Mutating a nanobody against the DjlA N-terminal domain-containing protein of Alteromonas macleodii

Target, a co-chaperone DjlA N-terminal domain-containing protein (possibly one domain of it): MLDNDEKQAFNEALLKLMLLIYRIDHKITLAEQDKFDEIKRRMDWQSTINIESYITHASGLVSQYVNEKRPLDLLKAIREDLNYDPKLAIGMAQAMMDIDQSRHEDEEEIMSYLTTKLTIAA

Starting nanobody: DVQLVESGGGLVQPGGSLRLSCAYSGSISSIFAIDWYRQAPGKERELVAGIFLFENLKADSTNYADSVKGRFTISRDSAKNTVYLQMNSLKPEDTAVYYCNARAVRDGEVRNYWGQGTQVTVSS

Modelled complex:
């Protein structure tokens, strides 16, 4: 097994997290799309499934969680993978929420989950 | 537990340049973002520029207020635990106290830590 499996699992989890934040307020802004596109360009994607096909699949999954009002269930499913780089996960979530600048109850719930459940090294 | 010290402010003529520094210390391992704000007399504090300190990526994510894009540049030197704000083509409306802010994860929450500020005055 290649050690890249943990990194690729993180990449996939990070995309799901970003899609969750993107979908949770039901608004899509050009600034949020620009941030998402930036990360796609900088992500070291290691899967044989191309990133665009993965995003299409993940978008459907994320939309299902959002429509069912279960965003925390998605977070629970990706938590272990996000712990590969918890500062990047938390920082990216905050960067996406900063773009909106509104305080959305669901976004606060997401951030609280990340800050309480991910392990930041002292 | 996180301390921020701003420096580099001063009096400068319009069109001039200044470089502000924000040195951070203390419990710095959980800092994920450093931002510069400014506040002019009688106005609300406003965001000027921000930088996210991503580990294990080669590039940081930066952002700027529209009023400073193309004139100000935020950067960091992680070896010195310092974030910089290079301010070029300064205008009288840039006159303000400039504050740096750190966002860190502590005790399961995002906490904000503020410096005491440094005065920038742009006057002919």

The site centred on a helical stretch of the target from K87 to D98, where L88, I90, G91 and M92 offered a nonpolar surface to binder F32 in CDR1 and F52 and F54 in CDR2. CDR2 also met target D85 in the adjoining loop, CDR3 reached target T115 and I120, and the framework touched target K35 and R42. Numbering is sequential along each chain and follows no antibody scheme. All structures and effects on binding were computed, not measured.

1. With F54G in CDR2, predicted affinity fell. The phenylalanine had covered target L88, G91 and M92, whereas glycine only grazed target D85, K87 and L88. The salt bridge from binder R103 to target D98 also disappeared. Removing the ring probably cost packing that this sequence could not recover, and the starting design remained the parent sequence.

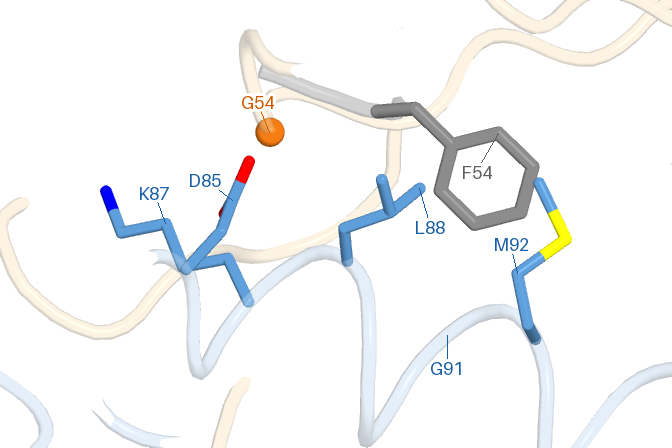
F54G near target D85, K87, L88, G91 and M92, with the old side chain gray, the new one orange and target residues blue. Only one of the repeated predictions is pictured each time, with dashes for its possible hydrogen bonds; the discussion ignores those that don't recur across predictions.

2. The variant combining F52I in CDR2 with R103K in CDR3 was predicted to be strongly affinity-reducing. Position 52 shifted from target G91, Q94 and A95 to L88, G91 and M92, while binder F54 lost target G91 and M92. Lysine lay against target Q94 without arginine's salt bridge to D98. Either mutation could have been responsible, and neither was kept.

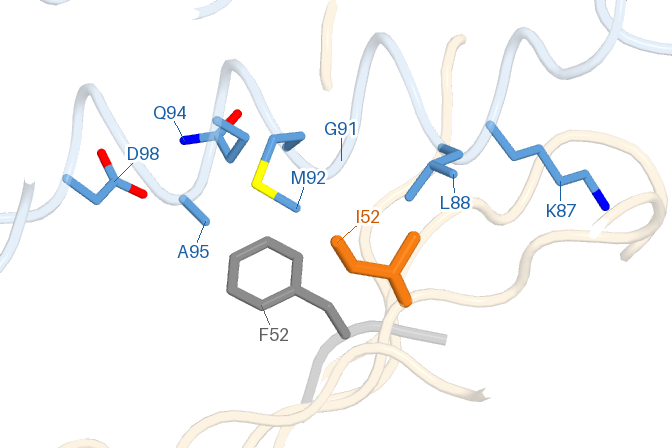
F52I with target L88, G91, M92, Q94 and A95.

3. Under F32S in CDR1 and E55H in CDR2, modelled affinity moved sharply downward. Binder F32 had rested on target I90, G91 and Q94, and binder E55 had paired with target K87, though close to the like charge of D85. The variant could not be placed reliably, so the loss of the ring and the loss of the charge could not be weighed separately.

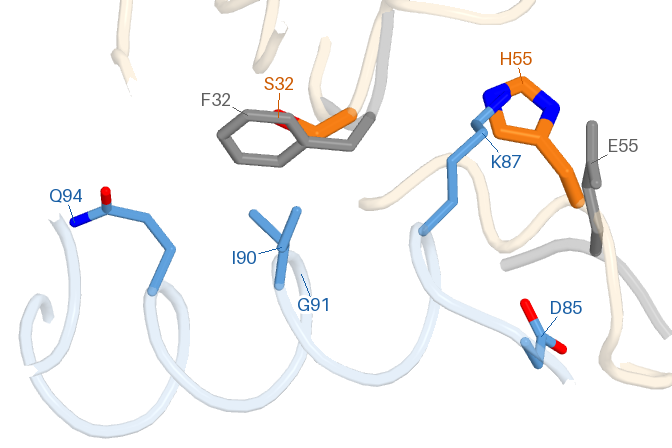
F32S and E55H laid onto the parent's pose, near target D85, K87, I90, G91 and Q94.

4. Following F52I and F54G together, the complex was predicted to be more stable. Isoleucine left target Q94 and A95 to cover L88, G91 and M92, the patch binder F54 had occupied, while glycine merely brushed target D85. Binder E55 gained a backbone hydrogen bond to target D85, and binder N56 traded its hydrogen bond to D85 for one to the backbone of target Y84. Both mutations had appeared in poorer variants, suggesting that they depended on each other, with glycine clearing room for isoleucine. This became the parent sequence.

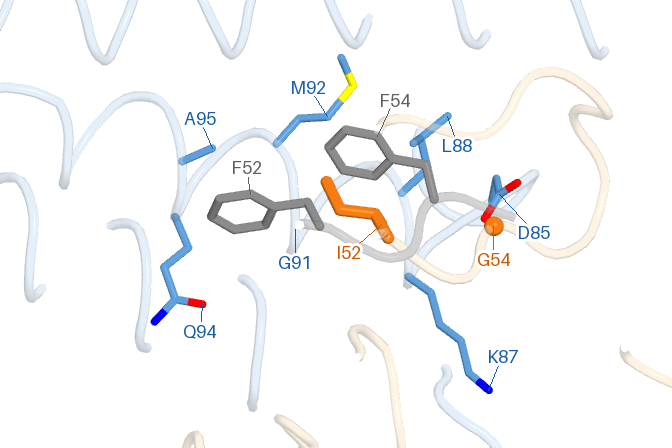
F52I and F54G with target D85, L88, G91, M92, Q94 and A95.

5. G108P in CDR3 greatly weakened the predicted interaction. The glycine backbone had hydrogen-bonded to target T115, and the variant had no dependable pose. Proline restricts the backbone and lacks an amide hydrogen, either of which might have disrupted this contact.

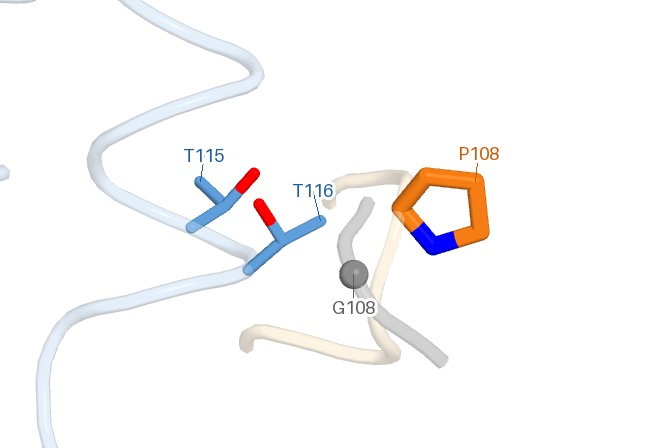
G108P laid onto the parent's pose, beside target T115 and T116.

6. With R103K alone, the modelled complex stayed about as strong as before, and the parent sequence was retained. Here arginine had hydrogen-bonded to target Q94, and lysine packed against that same residue. This hinted that variant 2 had suffered from placing I52 beside F54, although arginine had had a different partner in the starting design.

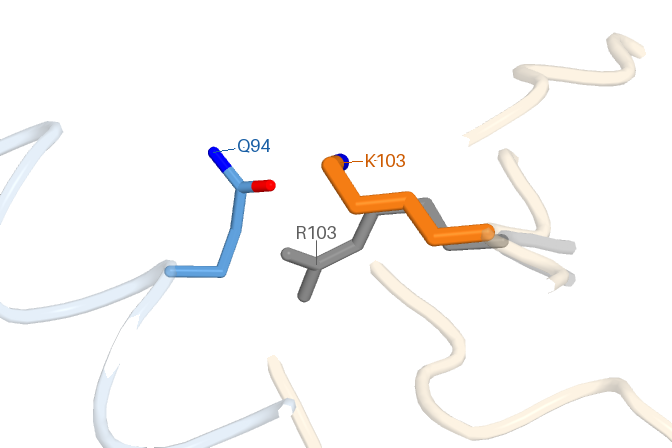
R103K beside target Q94.

7. When S29T was put into CDR1, predicted affinity held. Threonine preserved serine's backbone hydrogen bond to target K87 and its contact with A122, and added hydrogen bonds to the backbone of target A121 and A122. Bonds to a possibly mobile chain end may be worth little. Serine stayed.

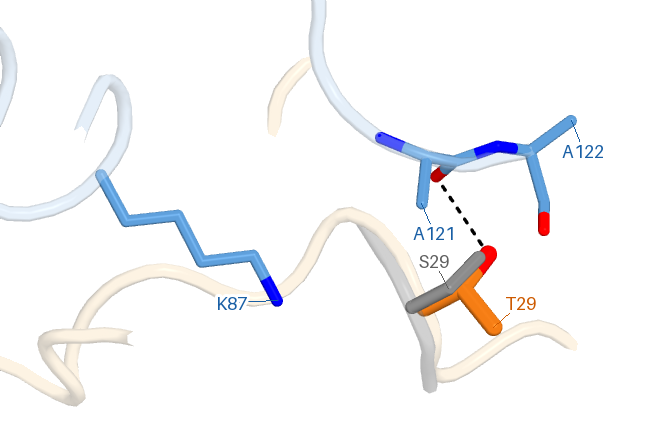
S29T with target K87, A121 and A122.

8. The pairing of I31Y in CDR1 with E55H was computed to be strongly affinity-reducing. Binder I31 had made a backbone hydrogen bond to target K87, while binder E55 had bonded to target D85 and formed a salt bridge with K87. No reliable pose emerged. Histidine 55 was a suspect, being shared with variant 3, but neither variant isolated it.

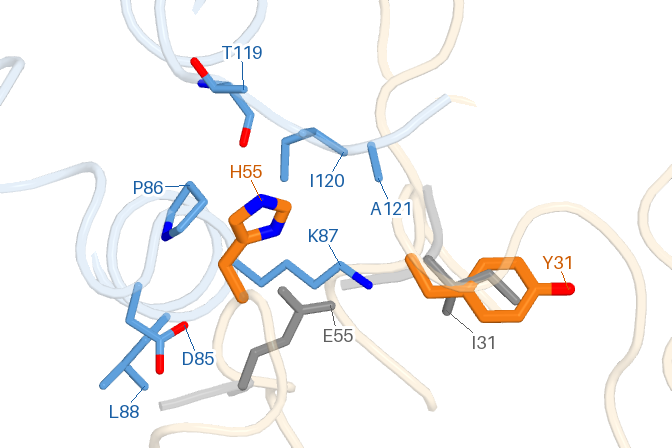
I31Y and E55H laid onto the parent's pose, near target D85, K87, I120 and A121.

9. Under G54A, predicted affinity hardly moved. Glycine had skimmed target D85, and alanine made similarly faint contact with D85 and L88. A methyl group apparently fitted without adding useful packing, and glycine was retained.

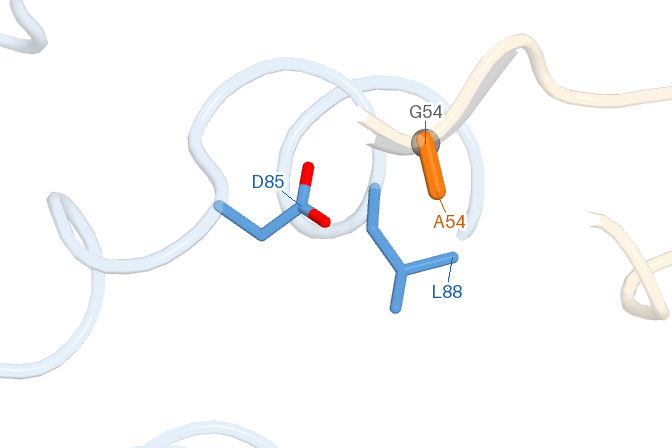
G54A near target D85 and L88.

10. Following N56V in CDR2, the computed complex was more stable. Valine gave up asparagine's hydrogen bond to the target Y84 backbone, kept its own backbone bond to D85, and nestled against target K7, F10, Y84 and D85. A nonpolar side chain plausibly suited this aromatic corner better. Binder L57 moved from target K7 to I39 and R42, and binder F32 gained target I120, although the salt bridge from binder E55 to target K87 was lost. This variant became the parent sequence.

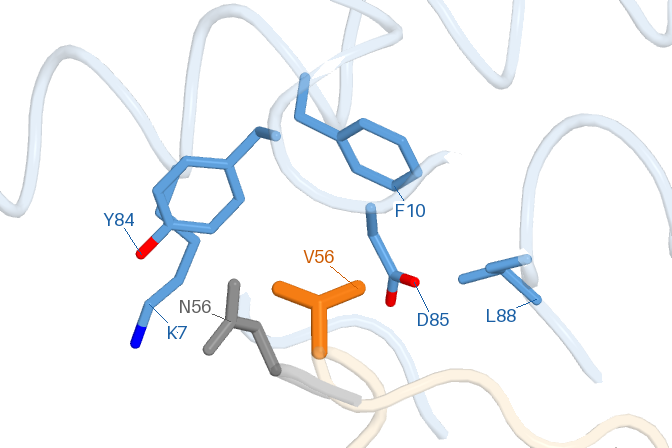
N56V with target K7, F10, Y84 and D85, the old binder laid onto the new pose.

11. S29I was predicted to weaken the interaction greatly. Serine had touched target A121 and bonded through its backbone to target K87, and the variant could not be positioned with confidence. Since threonine had been tolerated earlier, this position probably preferred a small, hydroxyl-bearing side chain.

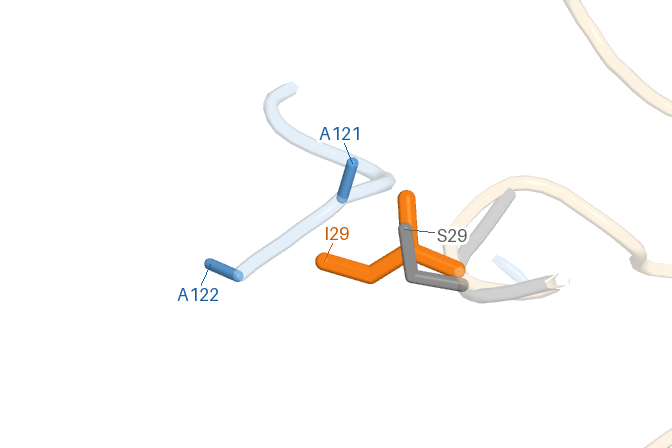
S29I laid onto the parent's pose, beside target A121 and A122.

12. Owing to G54V, the modelled complex weakened sharply. Valine pressed on target L88, where glycine had only grazed D85, K87 and L88. Binder E55 regained its salt bridge, but binder V56 lost target F10, and binder L57 lost target I39 and R42. Unlike alanine, the branched side chain seemed large enough to displace the loop.

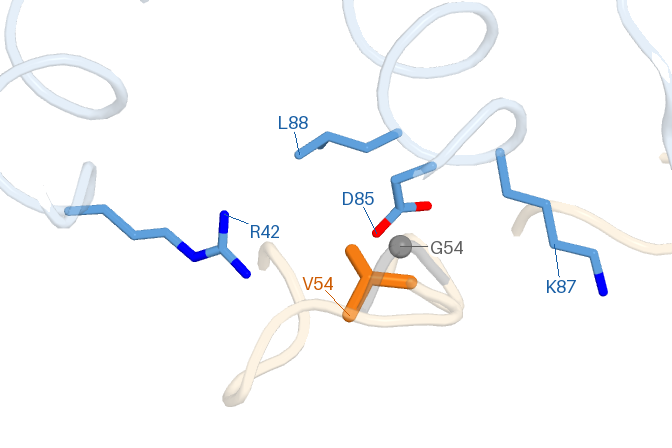
G54V with target R42, D85, K87 and L88.

13. When A59L was introduced into CDR2, predicted affinity fell. Alanine had touched target R42, and leucine reached M43 and L88 as well. However, binder L57 shifted from target I39 toward K7, F10 and Y84, binder V56 lost target F10, and binder F32 lost target I120. The added bulk probably disturbed better packing than it supplied.

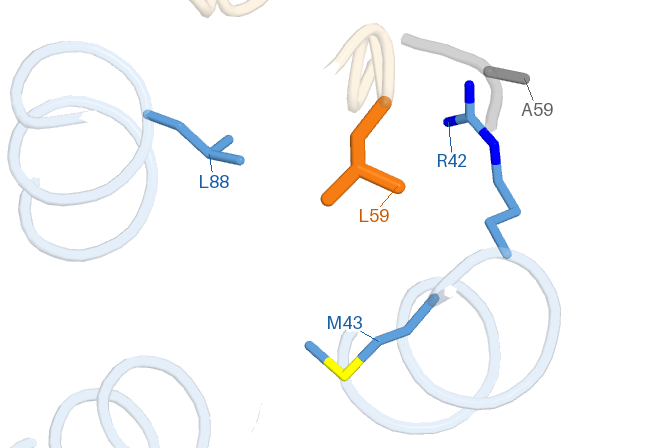
A59L with target R42, M43 and L88.

14. The F32L variant was predicted to be strongly affinity-reducing. Phenylalanine had spanned target K87, I90, G91 and I120, whereas leucine reached only K87 and I90. Backbone hydrogen bonds from binder S29 to target K87 and from binder T62 to target E38 also vanished. A broad ring probably filled the shallow space over target G91 better than leucine could.

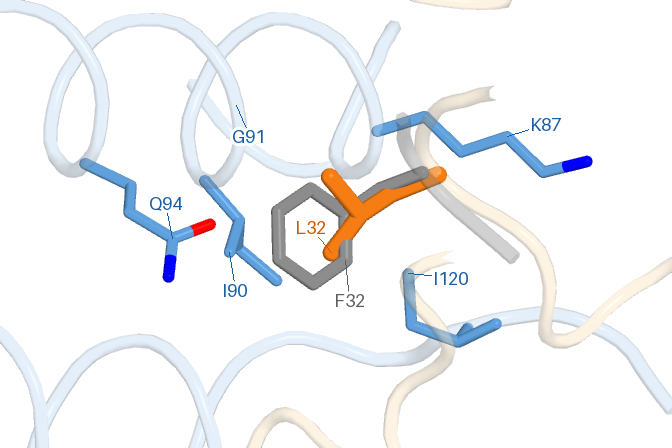
F32L with target K87, I90, G91, Q94 and I120.

15. Under E55D, expected affinity moved far downward. Glutamate had made a backbone hydrogen bond to target D85, and the variant gave no trustworthy pose, so the contacts did not explain the result. Keeping the negative charge was evidently not enough.

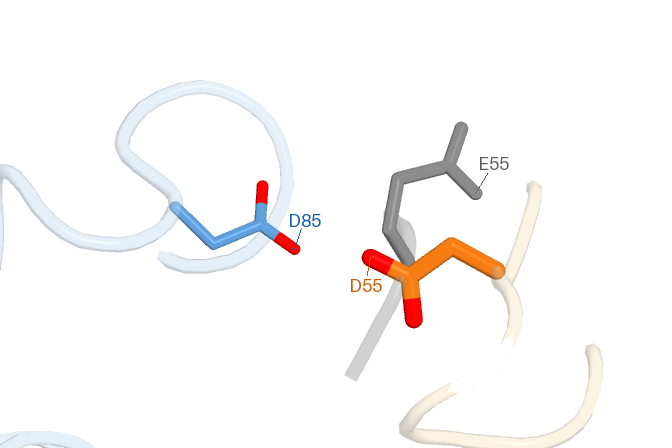
E55D beside target D85.

16. Following G108D, the complex was predicted to be much less stable. Glycine had bonded through its backbone to target T115, and, as with proline, the variant could not be placed reliably. Similar results from such different residues suggested a need for glycine's small size or backbone freedom.

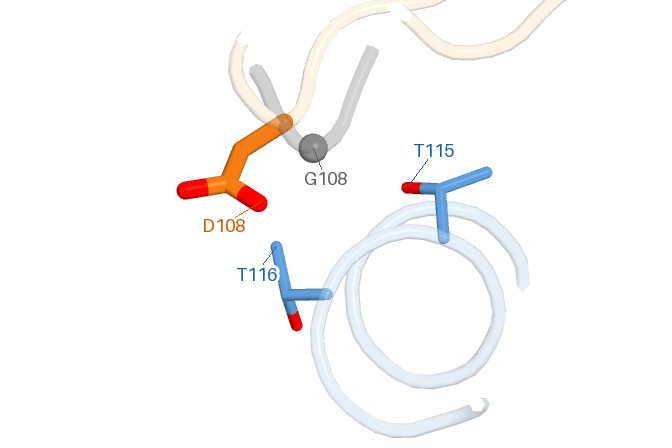
G108D laid onto the parent's pose, beside target T115 and T116.

The best design was variant 10, which carried F52I, F54G and N56V and was predicted to bind far better than the start, with a confidently modelled interface.

Final sequence: DVQLVESGGGLVQPGGSLRLSCAYSGSISSIFAIDWYRQAPGKERELVAGIILGEVLKADSTNYADSVKGRFTISRDSAKNTVYLQMNSLKPEDTAVYYCNARAVRDGEVRNYWGQGTQVTVSS

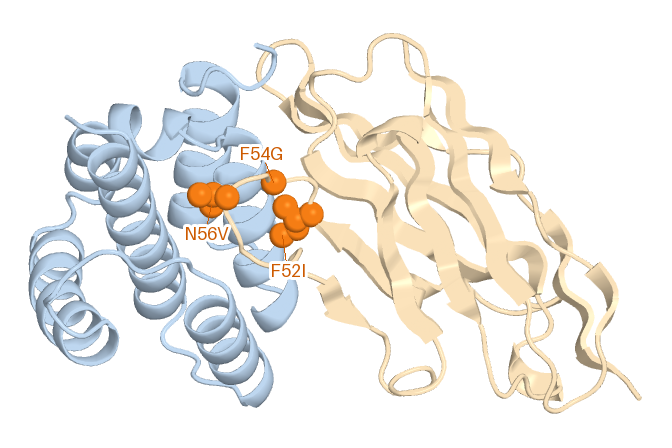
The final complex, with the target pale blue, the binder pale orange and the side chains that differ from the start as orange spheres.

The predictions favored three nonpolar anchors on the binder: an aromatic ring at 32 over target I90 and G91, isoleucine at 52 against target L88, G91 and M92, and valine at 56 beside target F10 and Y84. Isoleucine 52 fared well with glycine or alanine at 54. Around these anchors, the models favored keeping serine or threonine at 29, glutamate at 55 and glycine at 108, whose backbones bonded to target K87, D85 and T115 respectively. Binder position 103 accepted arginine or lysine.

The predictions argued against adding bulk at 54 or 59, removing the ring at 32, placing isoleucine at 29, shortening E55 or replacing G108. Extra hydrogen bonds and salt bridges did not reliably help, and the models appeared to reward well-fitted nonpolar packing that left the neighbouring backbone contacts in place.